The target was a universal stress protein from Cyanophyceae.

Target sequence: MYKKILVAVDDSELGEQVFQTALDLAQHYQARMMLIHVLSPTHESYPDPIFTTPLASGVYVGLHEEVMRAYAEQWENFEQKGLDMLRNLTQIATEKGVPTEFTQALGDAGRAICDLAKDWESDLIVLGRRGLKGLSEFFLGSVSNYVLHNAHCCVLTVQRRRD

Starting minibinder: HELTEEEAEEKLKELAEDILKNKEDYGAGAVANADPAQAKMLNPKLTAEDKKELLKDFQKFAEEMKKRAKKRKERNPRYRQ

This is the structural model for those sequences.
Amino acid sequence: MYKKILVAVDDSELGEQVFQTALDLAQHYQARMMLIHVLSPTHESYPDPIFTTPLASGVYVGLHEEVMRAYAEQWENFEQKGLDMLRNLTQIATEKGVPTEFTQALGDAGRAICDLAKDWESDLIVLGRRGLKGLSEFFLGSVSNYVLHNAHCCVLTVQRRRD
Amino acid sequence: HELTEEEAEEKLKELAEDILKNKEDYGAGAVANADPAQAKMLNPKLTAEDKKELLKDFQKFAEEMKKRAKKRKERNPRYRQ
């Protein structure tokens, strides 16, 4: 049934469950996978160093060259960690007999996922059902909500286990 | 020529738009600063002197981030086109 499975991953516990779910399906259907990791400006796990000083108080004390360099290095490290994760997951899937490719995208996650799904002609998108923290586990996250409304193909949302 | 407050504010708006248009070059932290909903780069409570200093700092930052982005693209050509 499914032959080309697009998997949206990150380095969270939910992201591990997303990958494992997709891998199980790909093995069952003898499908191939495309992994996507989107570096999104609004993702809560991104570095938020001194550079994003709270300017709401109306006080600006300057941005030292050392702070700018530290931010740049942190962003580069975050980008590289994402690539390392993608390579590792790809190796795991390949070792389990699932042909797998990967892409890292930057920007809006929902749009990047849908655009790649269309360009790669996926027949299934697997992603996390990330919502508001806590009591809203049944609420769709902005990314999964966008993908469910805009995808050209089937969408499977993986829900985090409570506790 | 010293920048007026209005000139500094206009240039900050232009820089914020460039950051939002080129998110990949600047990274998530810079994008958060440029987001008008977060009132960071374009905070109306900043003094004229603060706006001028912020502009100078973010212009240096933008030059550095674009330079680094160019080098990263040269090292990692695997990005999908």

All structures and outcomes described here were predicted by computation, and none was measured in an experiment.

The first trial put glycine in place of the binder's Ala28, a large predicted regression from the parent sequence (the best design so far, here the starting one). In helix 2, the alanine had rested against the target's Pro41 and Tyr46; with glycine, no reliable binding pose emerged. Removing the methyl group probably cost both packing and helix stability.

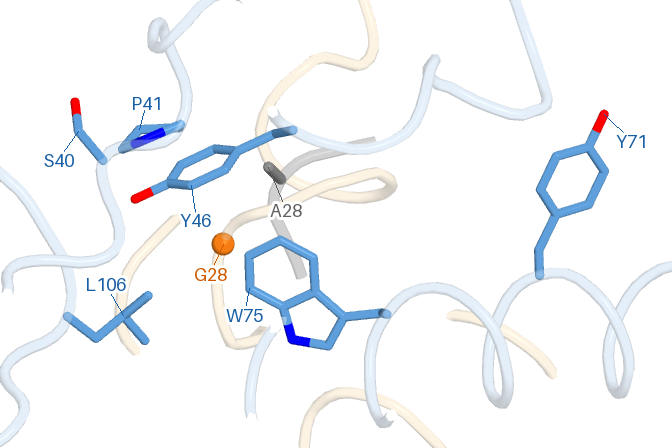
Glycine (orange) in place of binder Ala28 (gray), with target residues in blue, including Pro41, Tyr46 and Trp75. In every panel, a dashed line is a polar contact in that particular model; some don't hold up in repeat predictions, and the text doesn't count them.

Glutamine in place of both Glu53 and Arg72, with asparagine in place of Tyr79, pushed predicted binding sharply upward, and all three were carried forward. Binder position 53 stayed against target Tyr60, position 72 gave up salt bridges to target Glu76 and Glu79, and position 79, previously without a steady partner, reached target Phe102. The pose shifted, and binder Asn33 gained a hydrogen bond to the backbone of target Ile50. No single change could be credited.

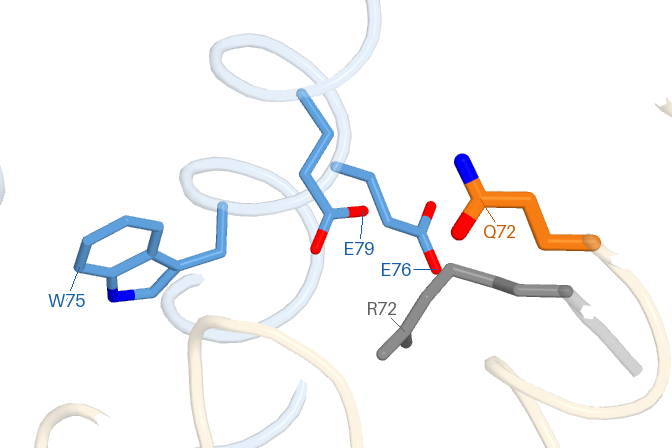
Glutamine in place of binder Arg72, near target Trp75, Glu76 and Glu79.

The affinity expected with glycine in place of Ala28 and glutamate in place of Leu54 trailed that of the new parent sequence by far. Ala28 had met target Trp75 and Glu79, while Leu54 in helix 3 had lain against target Phe51, Leu55 and Tyr60. The variant could not be placed with confidence. A charge probably suited that hydrophobic patch poorly, although the glycine had already been damaging alone.

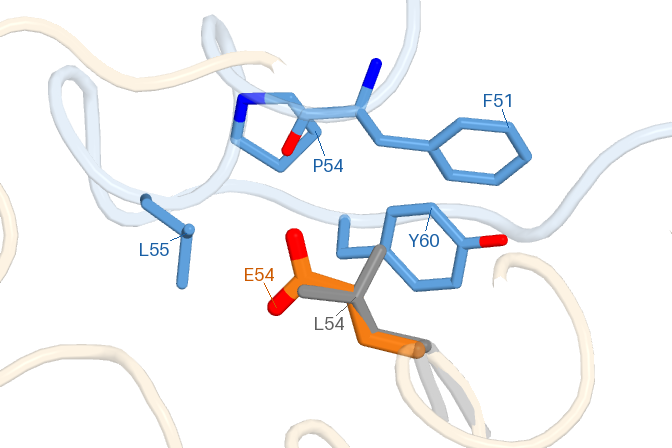
Glutamate in place of binder Leu54, overlaid on the earlier pose beside target Phe51, Leu55 and Tyr60.

Modelled binding with proline in place of Lys23, lysine in place of Arg68 and arginine in place of Gln72 worsened greatly. Lys23 had touched target Leu106, Arg68 had formed a salt bridge with target Glu76, and Gln72 had grazed target Glu79. With no dependable pose for the variant, the contacts could not show which change was responsible.

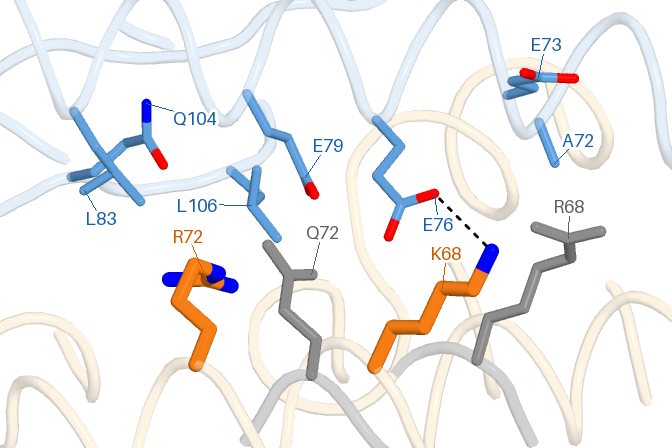
Lysine in place of binder Arg68 and arginine in place of Gln72, near target Ala72, Glu76 and Glu79.

The next trial, leucine in place of Lys40 and glutamine in place of Glu64, was a predicted improvement and became the parent sequence. Neither old residue had held a steady contact. Leu40 in helix 2 settled against target Phe51, Thr52 and Tyr60, while Gln64 in helix 3 hydrogen-bonded to the backbone of target Arg69. Covering the aromatic rings may have helped, as may the amide's ability to donate a hydrogen bond.

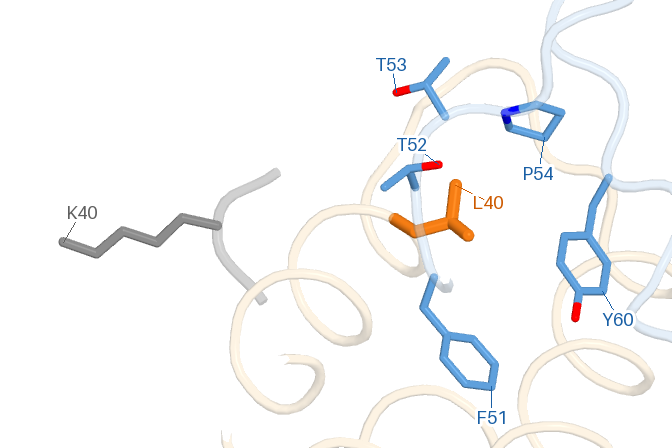
Leucine in place of binder Lys40, with the old binder overlaid on the new pose, near target Phe51, Thr52 and Tyr60.

Histidine in place of Gln72 moved predicted binding essentially nowhere and was not kept. The glutamine had leaned on target Glu76 and hydrogen-bonded to Gln80, whereas the histidine only brushed target Glu79, Gln80 and Leu83. Binder Asn76 also lost its bond to target Gln80, suggesting that these polar contacts contributed little.

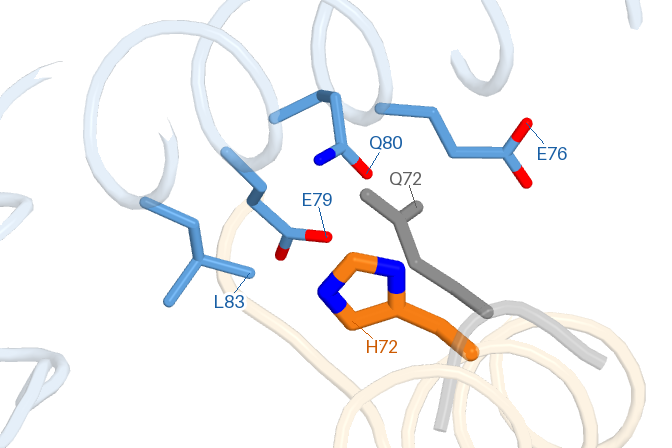
Histidine in place of binder Gln72, beside target Glu76, Glu79, Gln80 and Leu83.

The computed affinity with leucine in place of Arg78 and tryptophan in place of Gln81 roughly equalled that of the parent sequence, which was retained. In the binder's tail, Leu78 sat against target Phe102, which the arginine had only skimmed. Position 81 traded a glancing contact with target Glu101 for one with Gln104. The added hydrophobic bulk perhaps remained too exposed to matter.

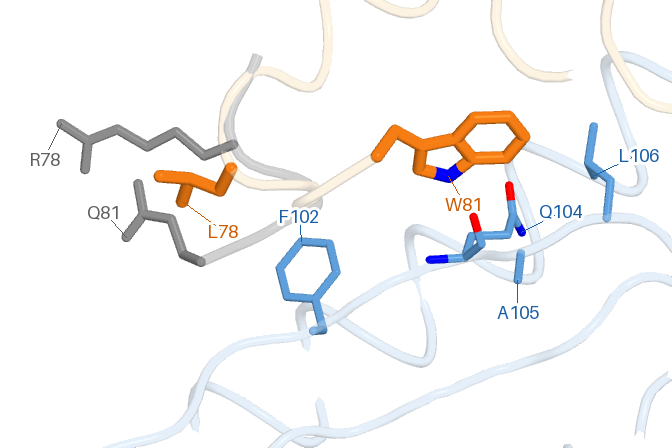
Leucine in place of binder Arg78 and tryptophan in place of Gln81, near target Phe102 and Gln104, with the old binder overlaid on the new pose.

Predicted binding with arginine in place of Asp57, glutamate in place of Gln64 and valine in place of Arg80 fell steeply, and no trustworthy pose remained. Asp57 had hydrogen-bonded to target Tyr60 and the backbone of Leu63, a role that a long, positive side chain seemed unlikely to fill. However, Gln64's bond to target Arg69 and Arg80's light contact with target Glu101 and Phe102 were also at stake.

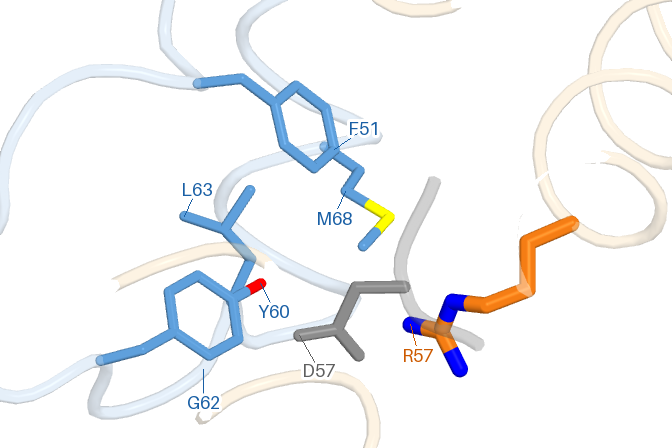
Arginine in place of binder Asp57, overlaid on the earlier pose among target Phe51, Tyr60, Leu63 and Met68.

Glutamine in place of Asn33, asparagine in place of Asp50 and tyrosine in place of Asn79 amounted to a predicted regression. Gln33 preserved the hydrogen bonds to target Tyr71 and the backbone of Ile50 and Phe51, and Asn50 added one to the backbone of target Tyr60. Tyr79 left target Leu83 and Phe102 for Thr103. That move may have been costly, but the trial did not separate the three changes.

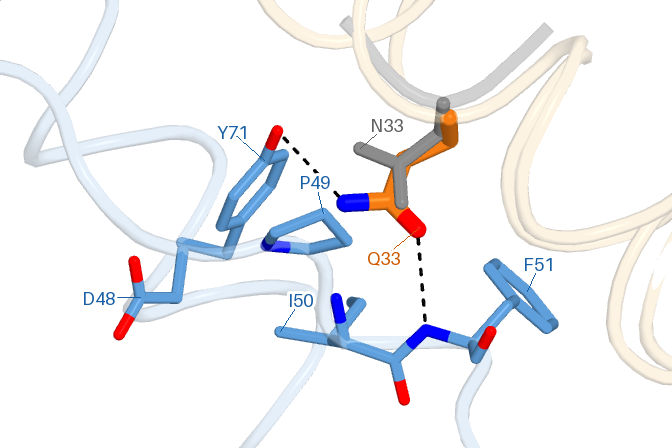
Glutamine in place of binder Asn33, beside target Pro49, Ile50, Phe51 and Tyr71.

Glycine in place of Arg78 pushed modelled binding upward and joined the parent sequence. Both residues made only faint contact with target Phe102, and the gains appeared nearby: binder Asn79 bonded to the backbone of target Gln104, binder Arg80 formed a salt bridge with target Glu101, and binder Gln72 reached target Leu83. Glycine's wider range of backbone angles plausibly let the tail fit along the target's strand.

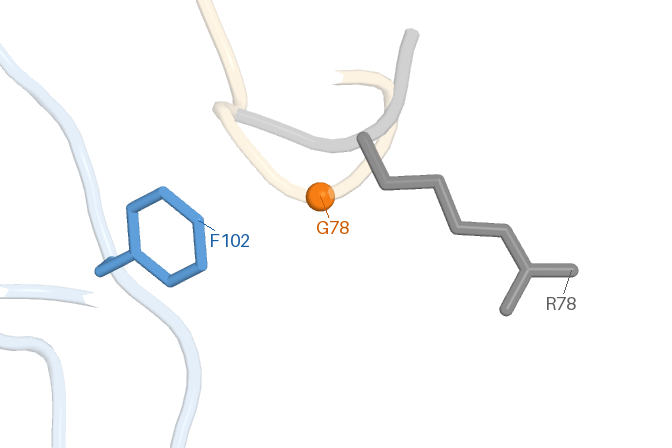
Glycine in place of binder Arg78, next to target Phe102.

The predicted affinity with tyrosine in place of Asn79, now tried alone, fell short of that of the parent sequence. The tyrosine kept the contacts with target Leu83 and Phe102 and the bond to the backbone of Gln104, and added packing against that glutamine. Binder Gln72 lost touch with target Leu83, possibly through crowding by the ring, but the contacts did not clearly explain the decline.

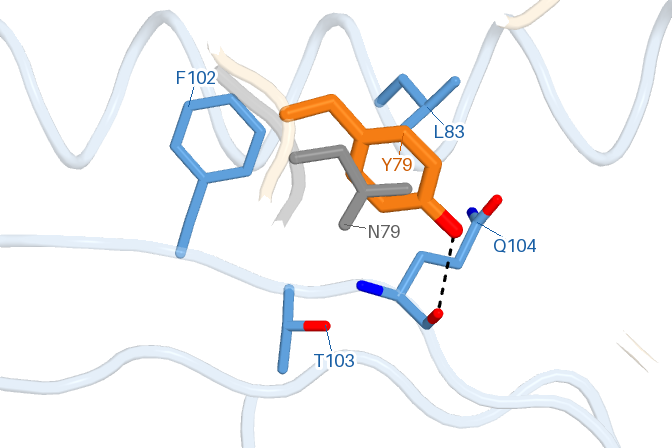
Tyrosine in place of binder Asn79, among target Leu83, Phe102, Thr103 and Gln104.

Computed binding with alanine in place of Leu46, isoleucine in place of Phe61 and serine in place of Asn79 worsened markedly. Ala46 lost the leucine's contact with target Tyr60, and Ser79 kept target Phe102 but lost Leu83 and Gln104. Ile61 still met target Ile50, Phe51, Met68 and Tyr71, though perhaps less snugly than the ring had. Any of these smaller side chains could have contributed.

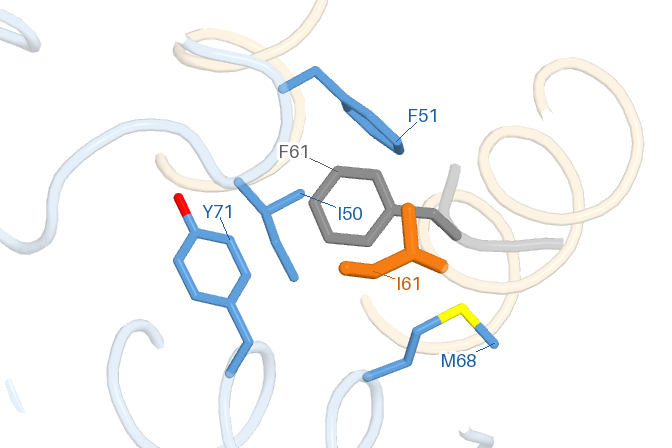
Isoleucine in place of binder Phe61, among target Ile50, Phe51, Met68 and Tyr71.

Isoleucine in place of Ala28 was a large predicted step back from the parent sequence. The alanine had nestled among target Pro41, Trp75, Glu79 and Leu106, its backbone hydrogen-bonded to that glutamate. Isoleucine found no stable contact, the pose shifted, and binder Val31 and Leu40 lost some packing. Given the earlier glycine result, the site appeared to need a methyl group and to lack room for a branched side chain.

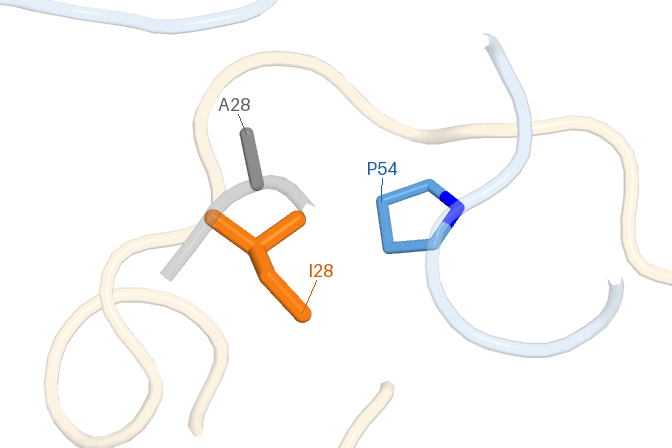
Isoleucine in place of binder Ala28, with the old binder overlaid on the new pose and target Pro54 drawn.

Histidine in place of Gly29 drove expected binding far downward. The glycine had lain just within reach of target Tyr71, Trp75 and Glu79, while the histidine pressed against target Ile50, Tyr71 and Trp75. Despite some new contacts elsewhere, binder Asp57 lost its packing against target Phe51 and Met68, and binder Leu40 lost target Thr53. The ring may have acted as a wedge that loosened other parts of the interface.

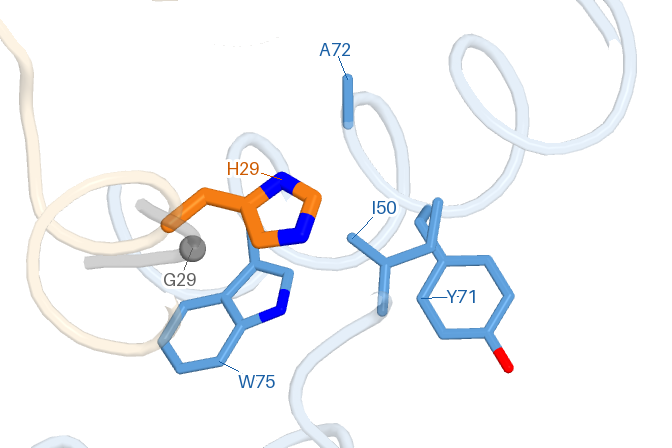
Histidine in place of binder Gly29, near target Ile50, Tyr71 and Trp75.

The modelled affinity with glutamate in place of Asn33 and lysine in place of Pro36 trailed that of the parent sequence. Glu33 retained hydrogen bonds to target Ile50, Phe51 and Tyr71, and Lys36 lay against target Pro49 as the proline had. The distant binder Gln81 lost its bond to target Gln104. The contacts explained little, though partly burying a charge at position 33 may have carried a cost.

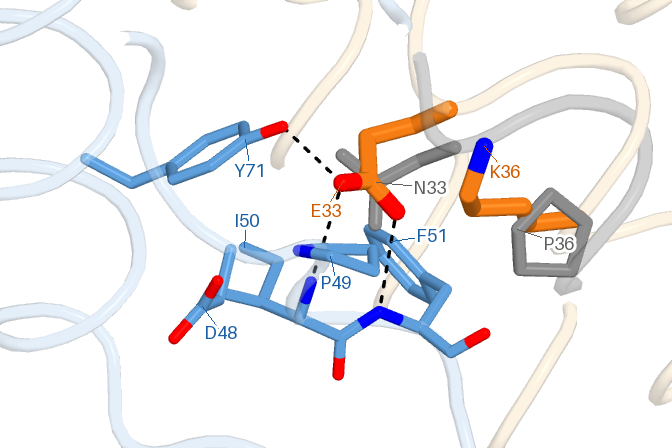
Glutamate in place of binder Asn33 and lysine in place of Pro36, near target Pro49, Ile50, Phe51 and Tyr71.

The best design overall carried Leu40, Gln53, Gln64, Gln72, Gly78 and Asn79, and was predicted to bind far better than the starting one.

Final sequence: HELTEEEAEEKLKELAEDILKNKEDYGAGAVANADPAQALMLNPKLTAEDKKQLLKDFQKFAEQMKKRAKKQKERNPGNRQ

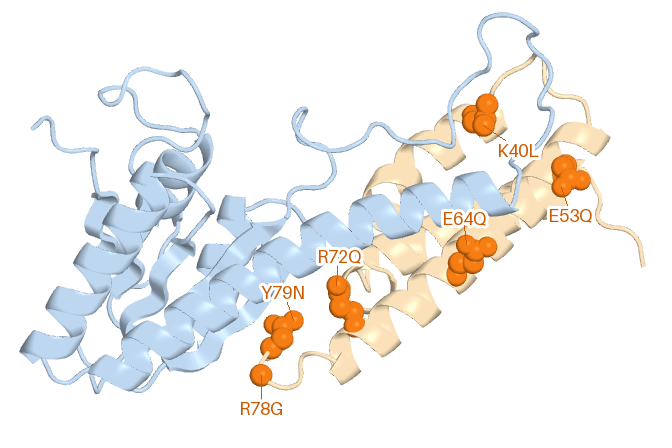
The final complex, with the target pale blue, the binder pale orange and the side chains that differ from the start as orange spheres.

The predictions favored a binder that covered the target's Phe51, Tyr60, Met68 and Tyr71 with hydrophobic side chains, here Leu40, Leu46, Leu54, Phe58 and Phe61. Beside these, the binder's short polar Asn33 and Asp57 bonded to the target's backbone and tyrosines, while its Arg68 and Arg75 paired with target Glu76. Support for these residues came only from modelled contacts and combined changes.

Single changes gave firmer guidance. The predictions favored alanine at binder position 28 and glycine at 29, close against target Trp75, and glycine at 78 followed by asparagine at 79 beside target Phe102 and Gln104. Position 72 accepted glutamine or histidine. They disfavored glycine or isoleucine at 28, histidine at 29 and tyrosine at 79, and, less certainly, a negative charge at 33 or 54 and a positive one at 57.